# Mutating a minibinder against 2-C-methyl-D-erythritol 2,4-cyclodiphosphate synthase

A lone methionine sits among the arginines and glutamates of a largely helical patch on bacterial 2-C-methyl-D-erythritol 2,4-cyclodiphosphate synthase. This patch is the target site, and a 63-residue minibinder meets it with three strands. All structures and binding outcomes here come from computation, not measurement.

Target sequence: MIKVAIGQDSHRFEPEGSGKKLVLGGITIDGCPGLEGNSDADVVLHALTNAVSGITCVNILGEVADRMCREGITDSRAYLREALRHMKKEARILHVSISIEALRPKLSPHIERMRTSLAGLLGIEPGSIGITATTGEGLTEFGKGNGIFCTVILTADVPAE

Starting binder: MSFDVSTYIFYEDDGVYENVYRRARARNEREVADLRADFLAEARSLAERGYEIDSVQLWAREV

Modelled complex:
Amino acid sequence: MIKVAIGQDSHRFEPEGSGKKLVLGGITIDGCPGLEGNSDADVVLHALTNAVSGITCVNILGEVADRMCREGITDSRAYLREALRHMKKEARILHVSISIEALRPKLSPHIERMRTSLAGLLGIEPGSIGITATTGEGLTEFGKGNGIFCTVILTADVPAE
Amino acid sequence: MSFDVSTYIFYEDDGVYENVYRRARARNEREVADLRADFLAEARSLAERGYEIDSVQLWAREV
């Protein structure tokens, strides 16, 4: 049975000079401020985690991830792993489509590394992960450079009961 | 009291991202501490083999 889910997340940039690293899709990107949040604020992994929760119907972001974060778990890859453990044993992620709206950083040099990182976390081929980016013509706060917005669509084959 | 323990090592092998994820049951806090020690030793072993360790995390949830 094919199921489709959507997830999204957004984060504001830290002030210039904060020293926080920008982490997107599990990779560190130099030359741009990090995103605000108690965790590493990886907006791509957060959106992906929400998409997985859309398949499993078990929410991780929110109360569960906040508790994990207060207990010292700040790497968002751990939140994704927690969401994935609720997938049925025989379920398979077939394809992931990721859309990022941001003015900065320039994302095209990093897309292949993000695809490889996400593929390793999901246990699927990098060719099953599409990543696109837009500034949205500068019409939004994200396109004006004030934060990053990410939407994920995830397709899974979930066995019937 | 018992615990459901999840452990995560995120590391790189020559620029390729890798991870180790494990789950185990612990019957008490001493067993949680033992699992933590074993997992930290695994992370040190990876580092000694030349892998770049990005993060090591453990989450114990009382069940």
């Amino acid at each position: 049975m094919i199921k489709v889910a959507i997830g999204q997340d957004s984060h504001r940039f830290e002030p210039e000079g904060s020293g926080k690293k920008l982490v997107l899709g599990g990779i560190t990107i130099d030359g741009c401020p990090g995103l605000e949040g108690n965790s590493d604020a990886d907006v791509v992994l957060h959106a992906l985690t929400n998409a997985v929760s859309g398949i499993t119907c078990v929410n991780i972001l929110g109360e569960v991830a906040d508790r994990m974060c207060r207990e010292g778990i700040t790497d968002s890859r751990a939140y994704l792993r927690e969401a994935l453990r609720h997938m049925k044993k025989e379920a398979r992620i077939l394809h992931v489509s990721i859309s990022i709206e941001a003015l900065r950083p320039k994302l095209s040099p990093h897309i292949e590394r993000m695809r490889t990182s996400l593929a390793g976390l999901l246990g699927i081929e990098p060719g099953s992960i599409g990543i696109t980016a837009t500034t949205g013509e500068g019409l939004t706060e994200f396109g004006k450079g004030n934060g990053i917005f990410c939407t994920v669509i995830l397709t899974a084959d979930v066995p019937a009961e | 009291m018992s615990f459901d323990v999840s452990t995560y090592i995120f590391y790189e092998d020559d620029g390729v991202y890798e991870n180790v994820y494990r789950r185990a049951r612990a019957r008490n806090e001493r067993e949680v501490a033992d699992l933590r020690a074993d997992f930290l030793a695994e992370a040190r072993s990876l580092a000694e083999r030349g892998y770049e360790i990005d993060s090591v995390q453990l989450w114990a949830r009382e069940v």

Mutations always refer to the binder. Each mutant is built on the current lead, the best design so far, and compared with it.

## W59F

W59, on strand 3, rests against the target's methionine, M68, as well as I73 and E82, and hydrogen-bonds to E71. Predicted binding goes down with W59F. The mutant has no reliable docked position. Phenylalanine is smaller and cannot donate a hydrogen bond, which may matter in this background.

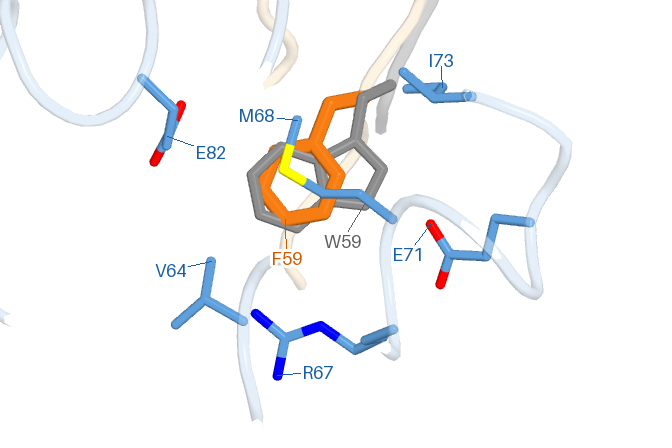
W59F beside target residues M68, E71, I73 and E82, with the old side chain gray, the new one orange and the target's residues blue. Throughout, dashed lines are the polar contacts of just the one model drawn; the discussion ignores those that don't recur across predictions.

## F10M + Y17K + Q57H

On strand 1, F10 lies against the target's D75, R77, A78, R81 and L121. Y17, on strand 2, touches I27 and S117 and hydrogen-bonds to R113. Q57, on strand 3, meets I73, D75 and the T74 backbone. This mutant should bind less tightly than the current lead. Its placement is uncertain. Losing two rings or bringing lysine near R113 could each contribute.

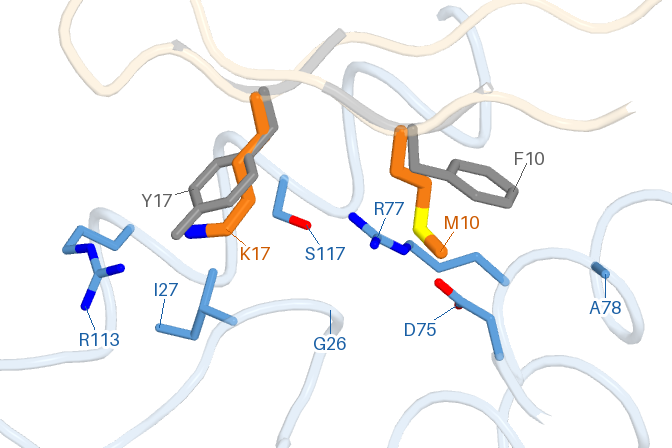
Y17K and F10M overlaid on the earlier pose, near the target's I27, D75, R77 and R113.

## Q57S + L58F + W59Y

These mutations run along strand 3, where Q57 contacts the target's I73 to D75, L58 grazes I73, and W59 covers M68. Affinity will probably decrease. No dependable pose emerges. Shortening two contacting side chains may be responsible, but the three changes cannot be separated.

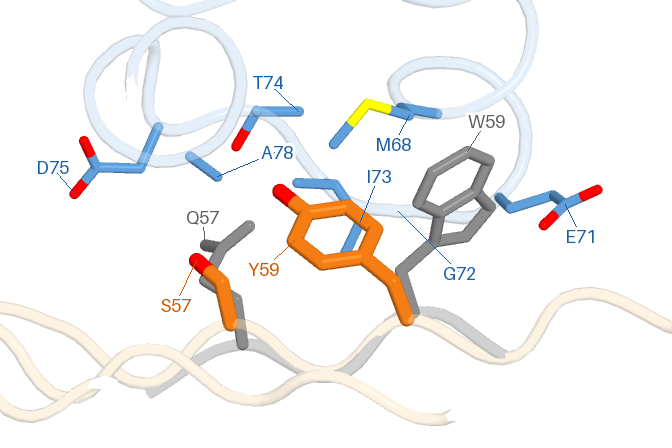
W59Y and Q57S overlaid on the earlier pose, near the target's M68, E71, I73 and D75.

## N19Q + D54Q + R61Y

N19, on strand 2, hydrogen-bonds to the target's G120 backbone. On strand 3, D54 forms a salt bridge with R77, and R61 forms one with E82 while sitting close to R85. The mutant is predicted to show stronger binding, and it becomes the current lead.

Q19 keeps the G120 bond and reaches L121, Q54 hydrogen-bonds to R77, and Y61 hydrogen-bonds to R85. Relief of the repulsion from R85 may help offset two lost salt bridges, though no single mutation can take the credit.

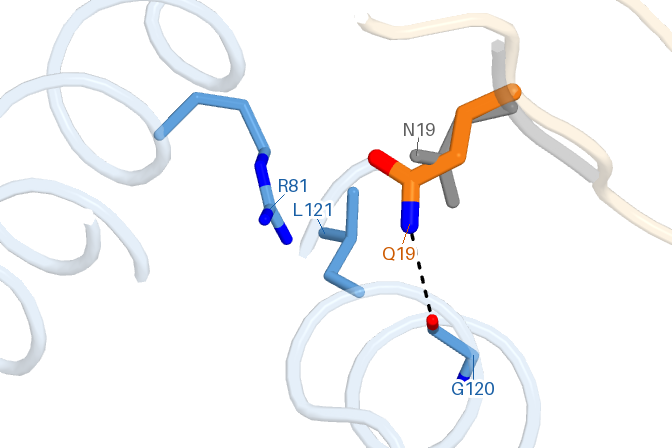
N19Q beside the target's R81, G120 and L121.

## Y8W + R23Q

Y8, on strand 1, lies against the target's A78 and R81. R23, on strand 2, leans on R85 despite their like charges. The two mutations are predicted to loosen the binder's grip. The model cannot place this mutant with confidence. Any benefit from removing the repulsion may be outweighed by tryptophan's bulk or by lost packing on R85.

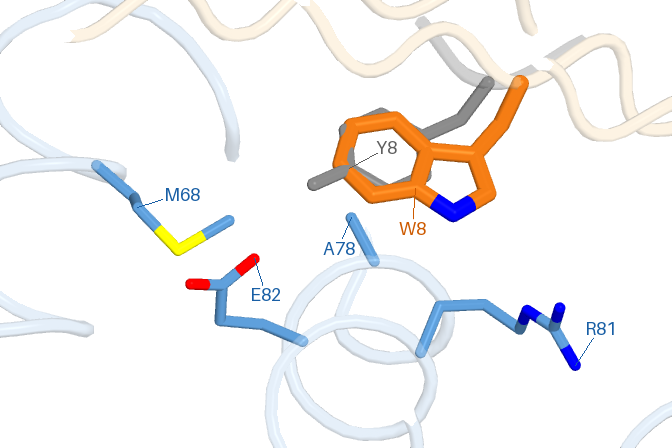
Y8W beside the target's M68, A78, R81 and E82.

## Q57D

Q57 packs against the target's I73 and D75 and hydrogen-bonds to the T74 backbone. With Q57D, predicted binding goes up, and the mutation is carried forward.

D57 retains only the I73 contact. Elsewhere, the binder's Y17 trades R113 and S117 for G26 and a hydrogen bond to the T28 backbone, while F10 leaves L121. These shifts do not clearly explain the gain, especially with a new negative charge near the target's D75.

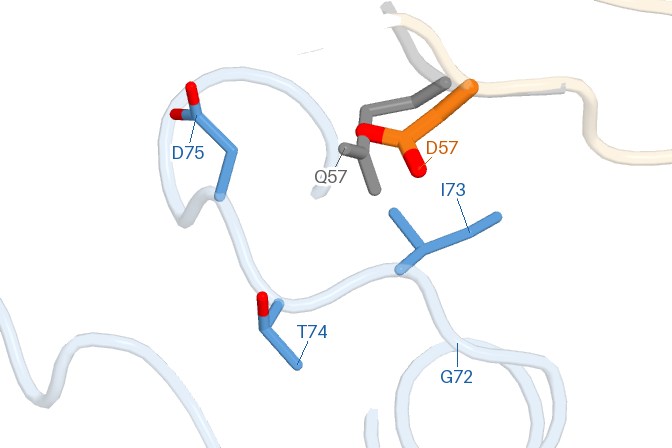
Q57D beside the target's G72, I73, T74 and D75.

## Y8W

Here Y8, which rests on the target's A78 and R81, changes alone. The mutant should bind far less tightly than the current lead. It finds no convincing pose, suggesting that the larger double ring fits poorly against this helix.

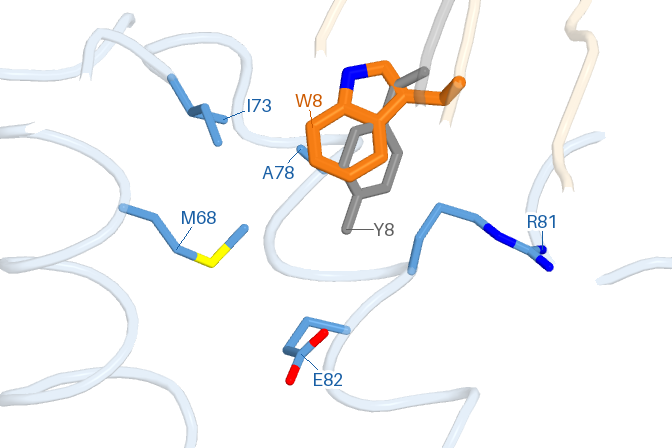
Y8W beside the target's M68, I73, A78, R81 and E82.

## Y8F + F10Q + L58I

Y8 and F10 together cover the target's D75, R77, A78 and R81, while L58 only brushes I73. Affinity will probably fall sharply. The binder docks differently: F8 touches M68, A78 and R81, Q10 hydrogen-bonds to E82, and I58 makes no lasting contact. Losing the ring at position 10 may unseat the sheet, and the new contacts apparently do not compensate.

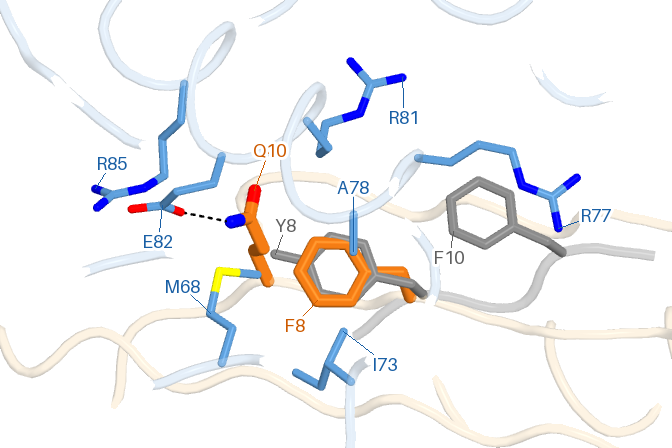
Y8F and F10Q near the target's M68, A78, R81 and E82.

## F10N + Y17F + Y21T

F10 covers the target's D75, R77 and A78. Y17 touches G26 and I27 and hydrogen-bonds to the T28 backbone, and Y21, on strand 2, rests on R81. Much weaker binding is expected. The pose is unresolved, plausibly because two rings and the Y17 hydroxyl disappear together.

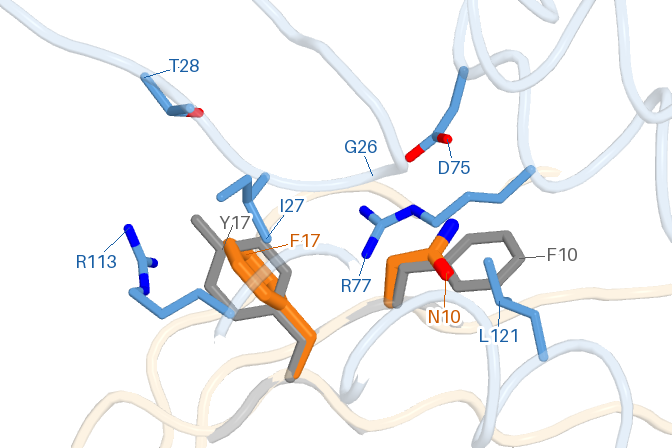
Y17F and F10N overlaid on the earlier pose, near the target's I27, T28, D75 and R77.

## F10E + Y21D

Acids replace F10, which lies on the target's D75, R77 and A78, and Y21, which lies on R81. The modelled grip loosens greatly, and no stable placement is found. Acids might seem natural partners for arginines, but these positions probably need broad packing surfaces, and E10 could also repel D75.

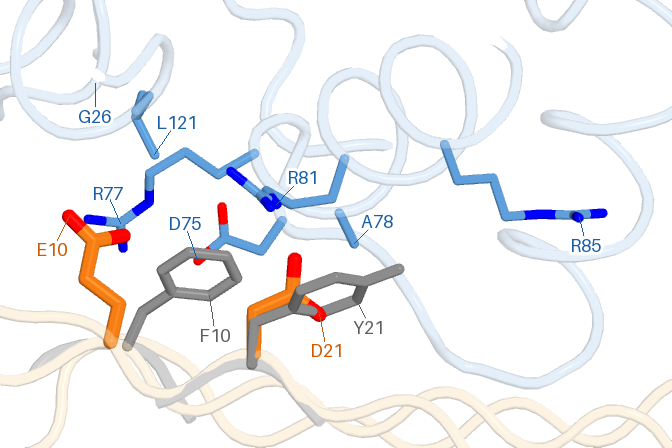
F10E and Y21D overlaid on the earlier pose, near the target's D75, R77, A78 and R81.

## Q19N + Y61F

Q19 hydrogen-bonds to the target's G120 backbone, and Y61 now only skims R85. Predicted binding drops steeply, with no trustworthy pose. Asparagine reached G120 in the starting design and Y61 makes little contact, so the contacts leave this large loss unexplained.

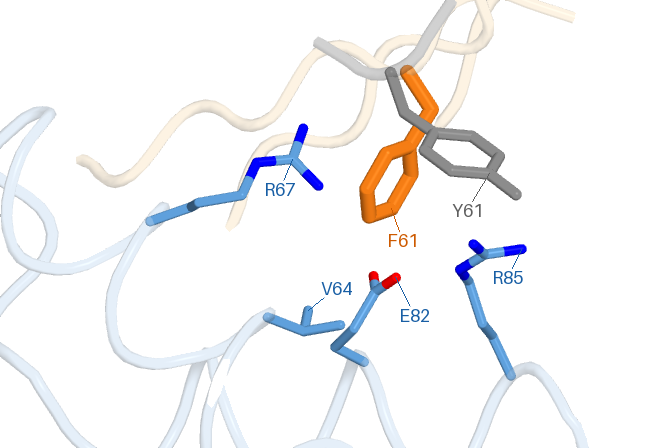
Y61F overlaid on the earlier pose, near the target's V64, R67, E82 and R85.

## Y8R + D57S

Y8 sits against the target's A78 and R81, and D57 against I73. This mutant should bind far more weakly than the current lead. Its docking is uncertain. Arginine beside R81 is a plausible source of repulsion, although D57S may contribute.

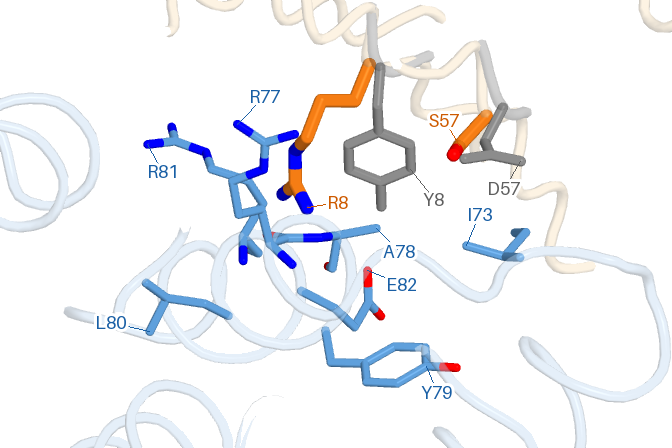
Y8R and D57S overlaid on the earlier pose, near the target's I73, A78 and R81.

## Q54S + W59F + Y61R

Q54 hydrogen-bonds to the target's R77, W59 now packs against R67, M68, E71 and I73, and Y61 grazes R85. Affinity will probably decrease greatly. No reliable complex emerges. Serine may be too short to reach R77, and arginine returns a positive charge to the neighbourhood of R85. The share due to W59F is unknown.

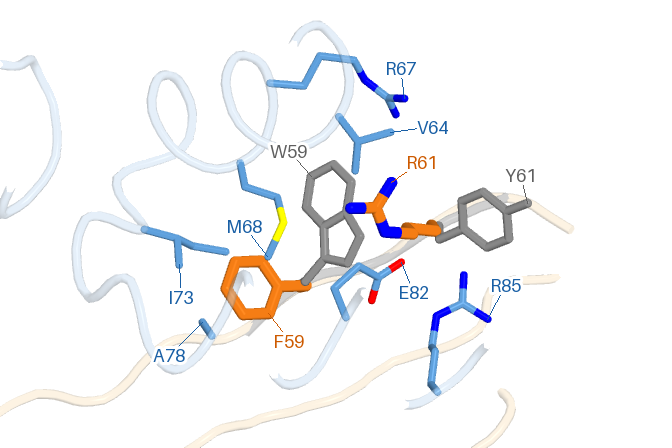
W59F and Y61R overlaid on the earlier pose, near the target's R67, M68, E82 and R85.

## Y21L + D57P

Y21 rests on the target's R81, and D57 on I73. The prediction is for much weaker binding, with no settled pose. Leucine lacks a flat face to lay against arginine, and proline can disrupt a strand, so either could be responsible.

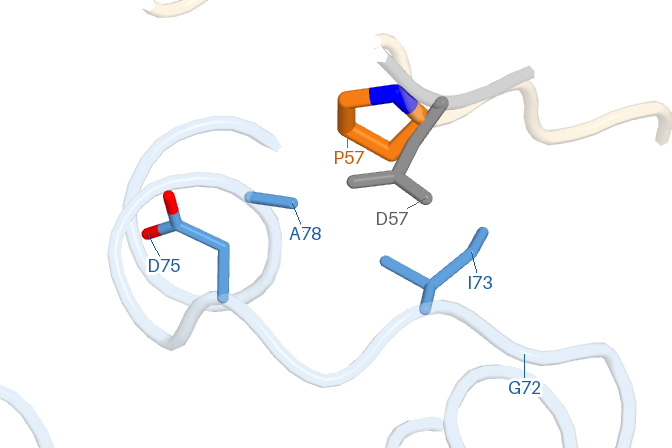
D57P overlaid on the earlier pose, near the target's G72, I73, D75 and A78.

## F10N

F10, lying across the target's D75, R77 and A78, is the only residue changed. The binder's predicted grip is greatly loosened, and its position becomes unclear. This isolates position 10 and suggests that a small amide cannot replace the ring's packing.

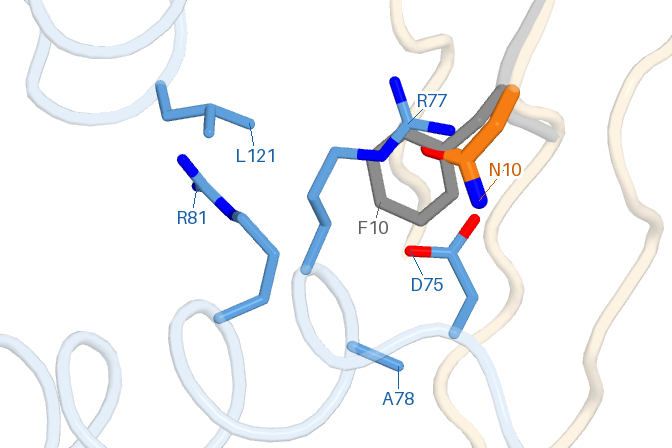
F10N overlaid on the earlier pose, near the target's D75, R77 and A78.

## Q19A

Q19 hydrogen-bonds to the target's G120 backbone. With alanine there, computed binding goes far down and no credible pose remains. A methyl group offers no polar contact, which this part of strand 2 appears to need.

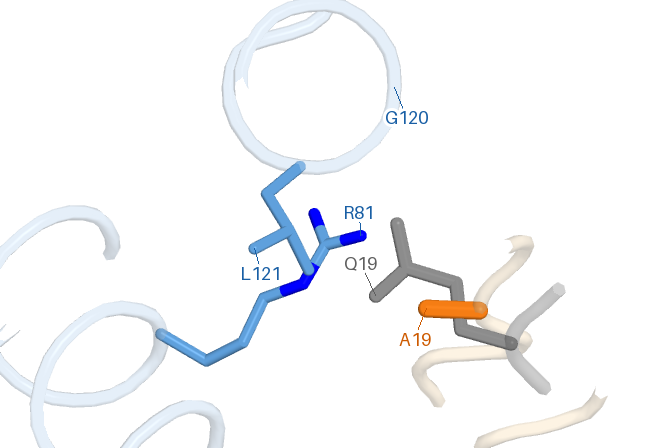
Q19A beside the target's R81, G120 and L121.

## F39L + W59F

F39, in the binder's helix, has no steady contact with the target. W59 packs against R67, M68, E71 and I73. This mutant should bind far more tightly, and it becomes the current lead.

F59 keeps all four partners, while L39 stays off the interface. Strand 1 gains contacts: D4 forms a salt bridge with the target's R85, S6 hydrogen-bonds to E82, and Y8 packs against E82. The smaller side chains may let the sheet settle closer. Since W59F fared worse alone in the starting design, its value probably depends on F39L, the mutations adopted earlier, or both.

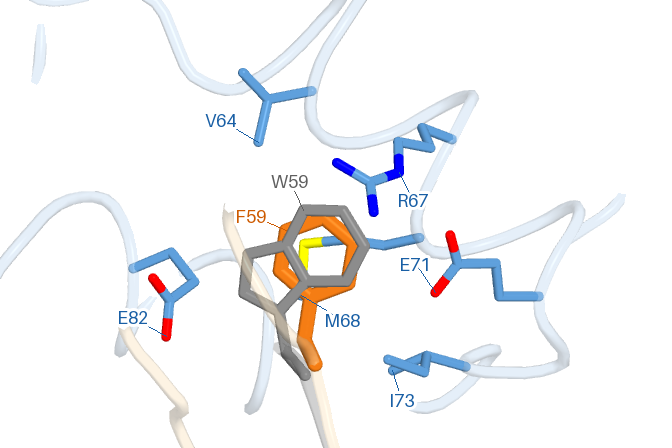
W59F beside the target's R67, M68, E71 and I73.

## Q19D

Q19 still hydrogen-bonds to the target's G120 backbone. With aspartate, affinity will probably stay about the same, so the current lead stands. D19 forms a salt bridge with R81 instead, and the binder's Y8 gains M68 while D4 loses its bridge to R85. The exchanges seem to balance, suggesting that position 19 can use either polar partner.

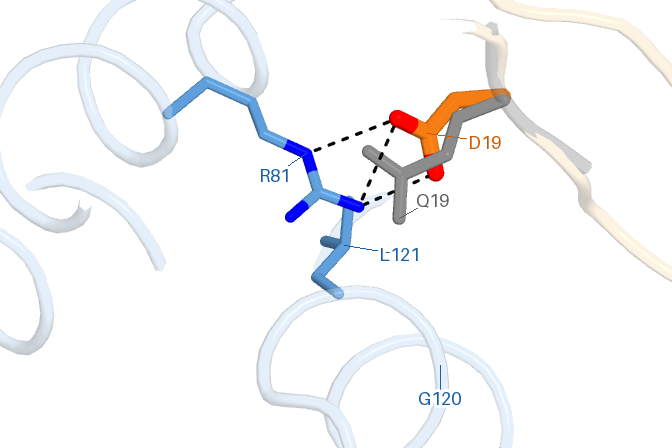
Q19D beside the target's R81, G120 and L121.

## F3Y + Y17E + N28S

Neither F3, on strand 1, nor N28, in a loop, holds a contact with the target. Y17 touches G26 and I27 and again hydrogen-bonds to R113. Binding is expected to be on par with the current lead, which is retained. Y3 and S28 remain off the interface. E17 packs against I27 and S117 and forms salt bridges with R77 and R113, which may compensate for the lost ring.

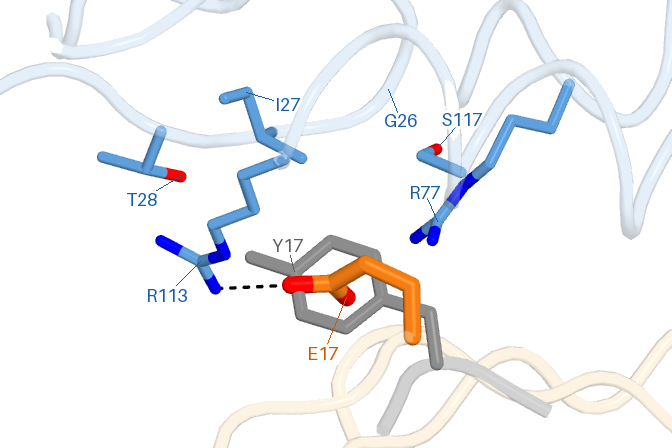
Y17E beside the target's I27, R77, R113 and S117.

## What the target wants from a binder

The best design carries N19Q + F39L + D54Q + Q57D + W59F + R61Y. It is predicted to bind far better than the starting design, and its modelled interface is well defined.

Final binder: MSFDVSTYIFYEDDGVYEQVYRRARARNEREVADLRADLLAEARSLAERGYEIQSVDLFAYEV

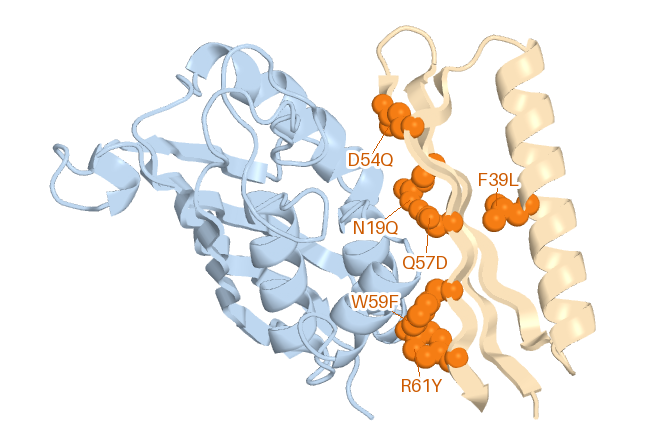
The final complex, with the target pale blue, the binder pale orange and side chains that differ from the start as orange spheres.

The predictions favor a sheet with aromatic rings at its centre: the binder's Y8 over the target's A78, R81 and E82, F10 over D75, R77 and A78, and Y21 against R81. The evidence is clearest at positions 8 and 10, where single mutations are costly; Y21 changes only in combinations. A further ring at position 59 covers R67, M68, E71 and I73, with phenylalanine favored only in the later background alongside L39.

Polar contacts surround these rings. The target's E82 takes hydrogen bonds from the binder's S6, Y8, Y21 and Y61. The binder's D4 pairs with R85, Q54 with R77, S55 with D75 and the A60 backbone with R67, while aspartate is preferred to glutamine at position 57, beside I73. Position 19 accepts glutamine reaching G120 or aspartate reaching R81. Position 17, near I27 and R113, accepts tyrosine or apparently glutamate.

The predictions argue against tryptophan at position 8, polar replacements for F10 and alanine at position 19. Less certainly, because the mutations come in groups, they also disfavor proline in strand 3, removing the ring at position 21, and positive charges at positions 8, 17 and 61, each of which faces a target arginine.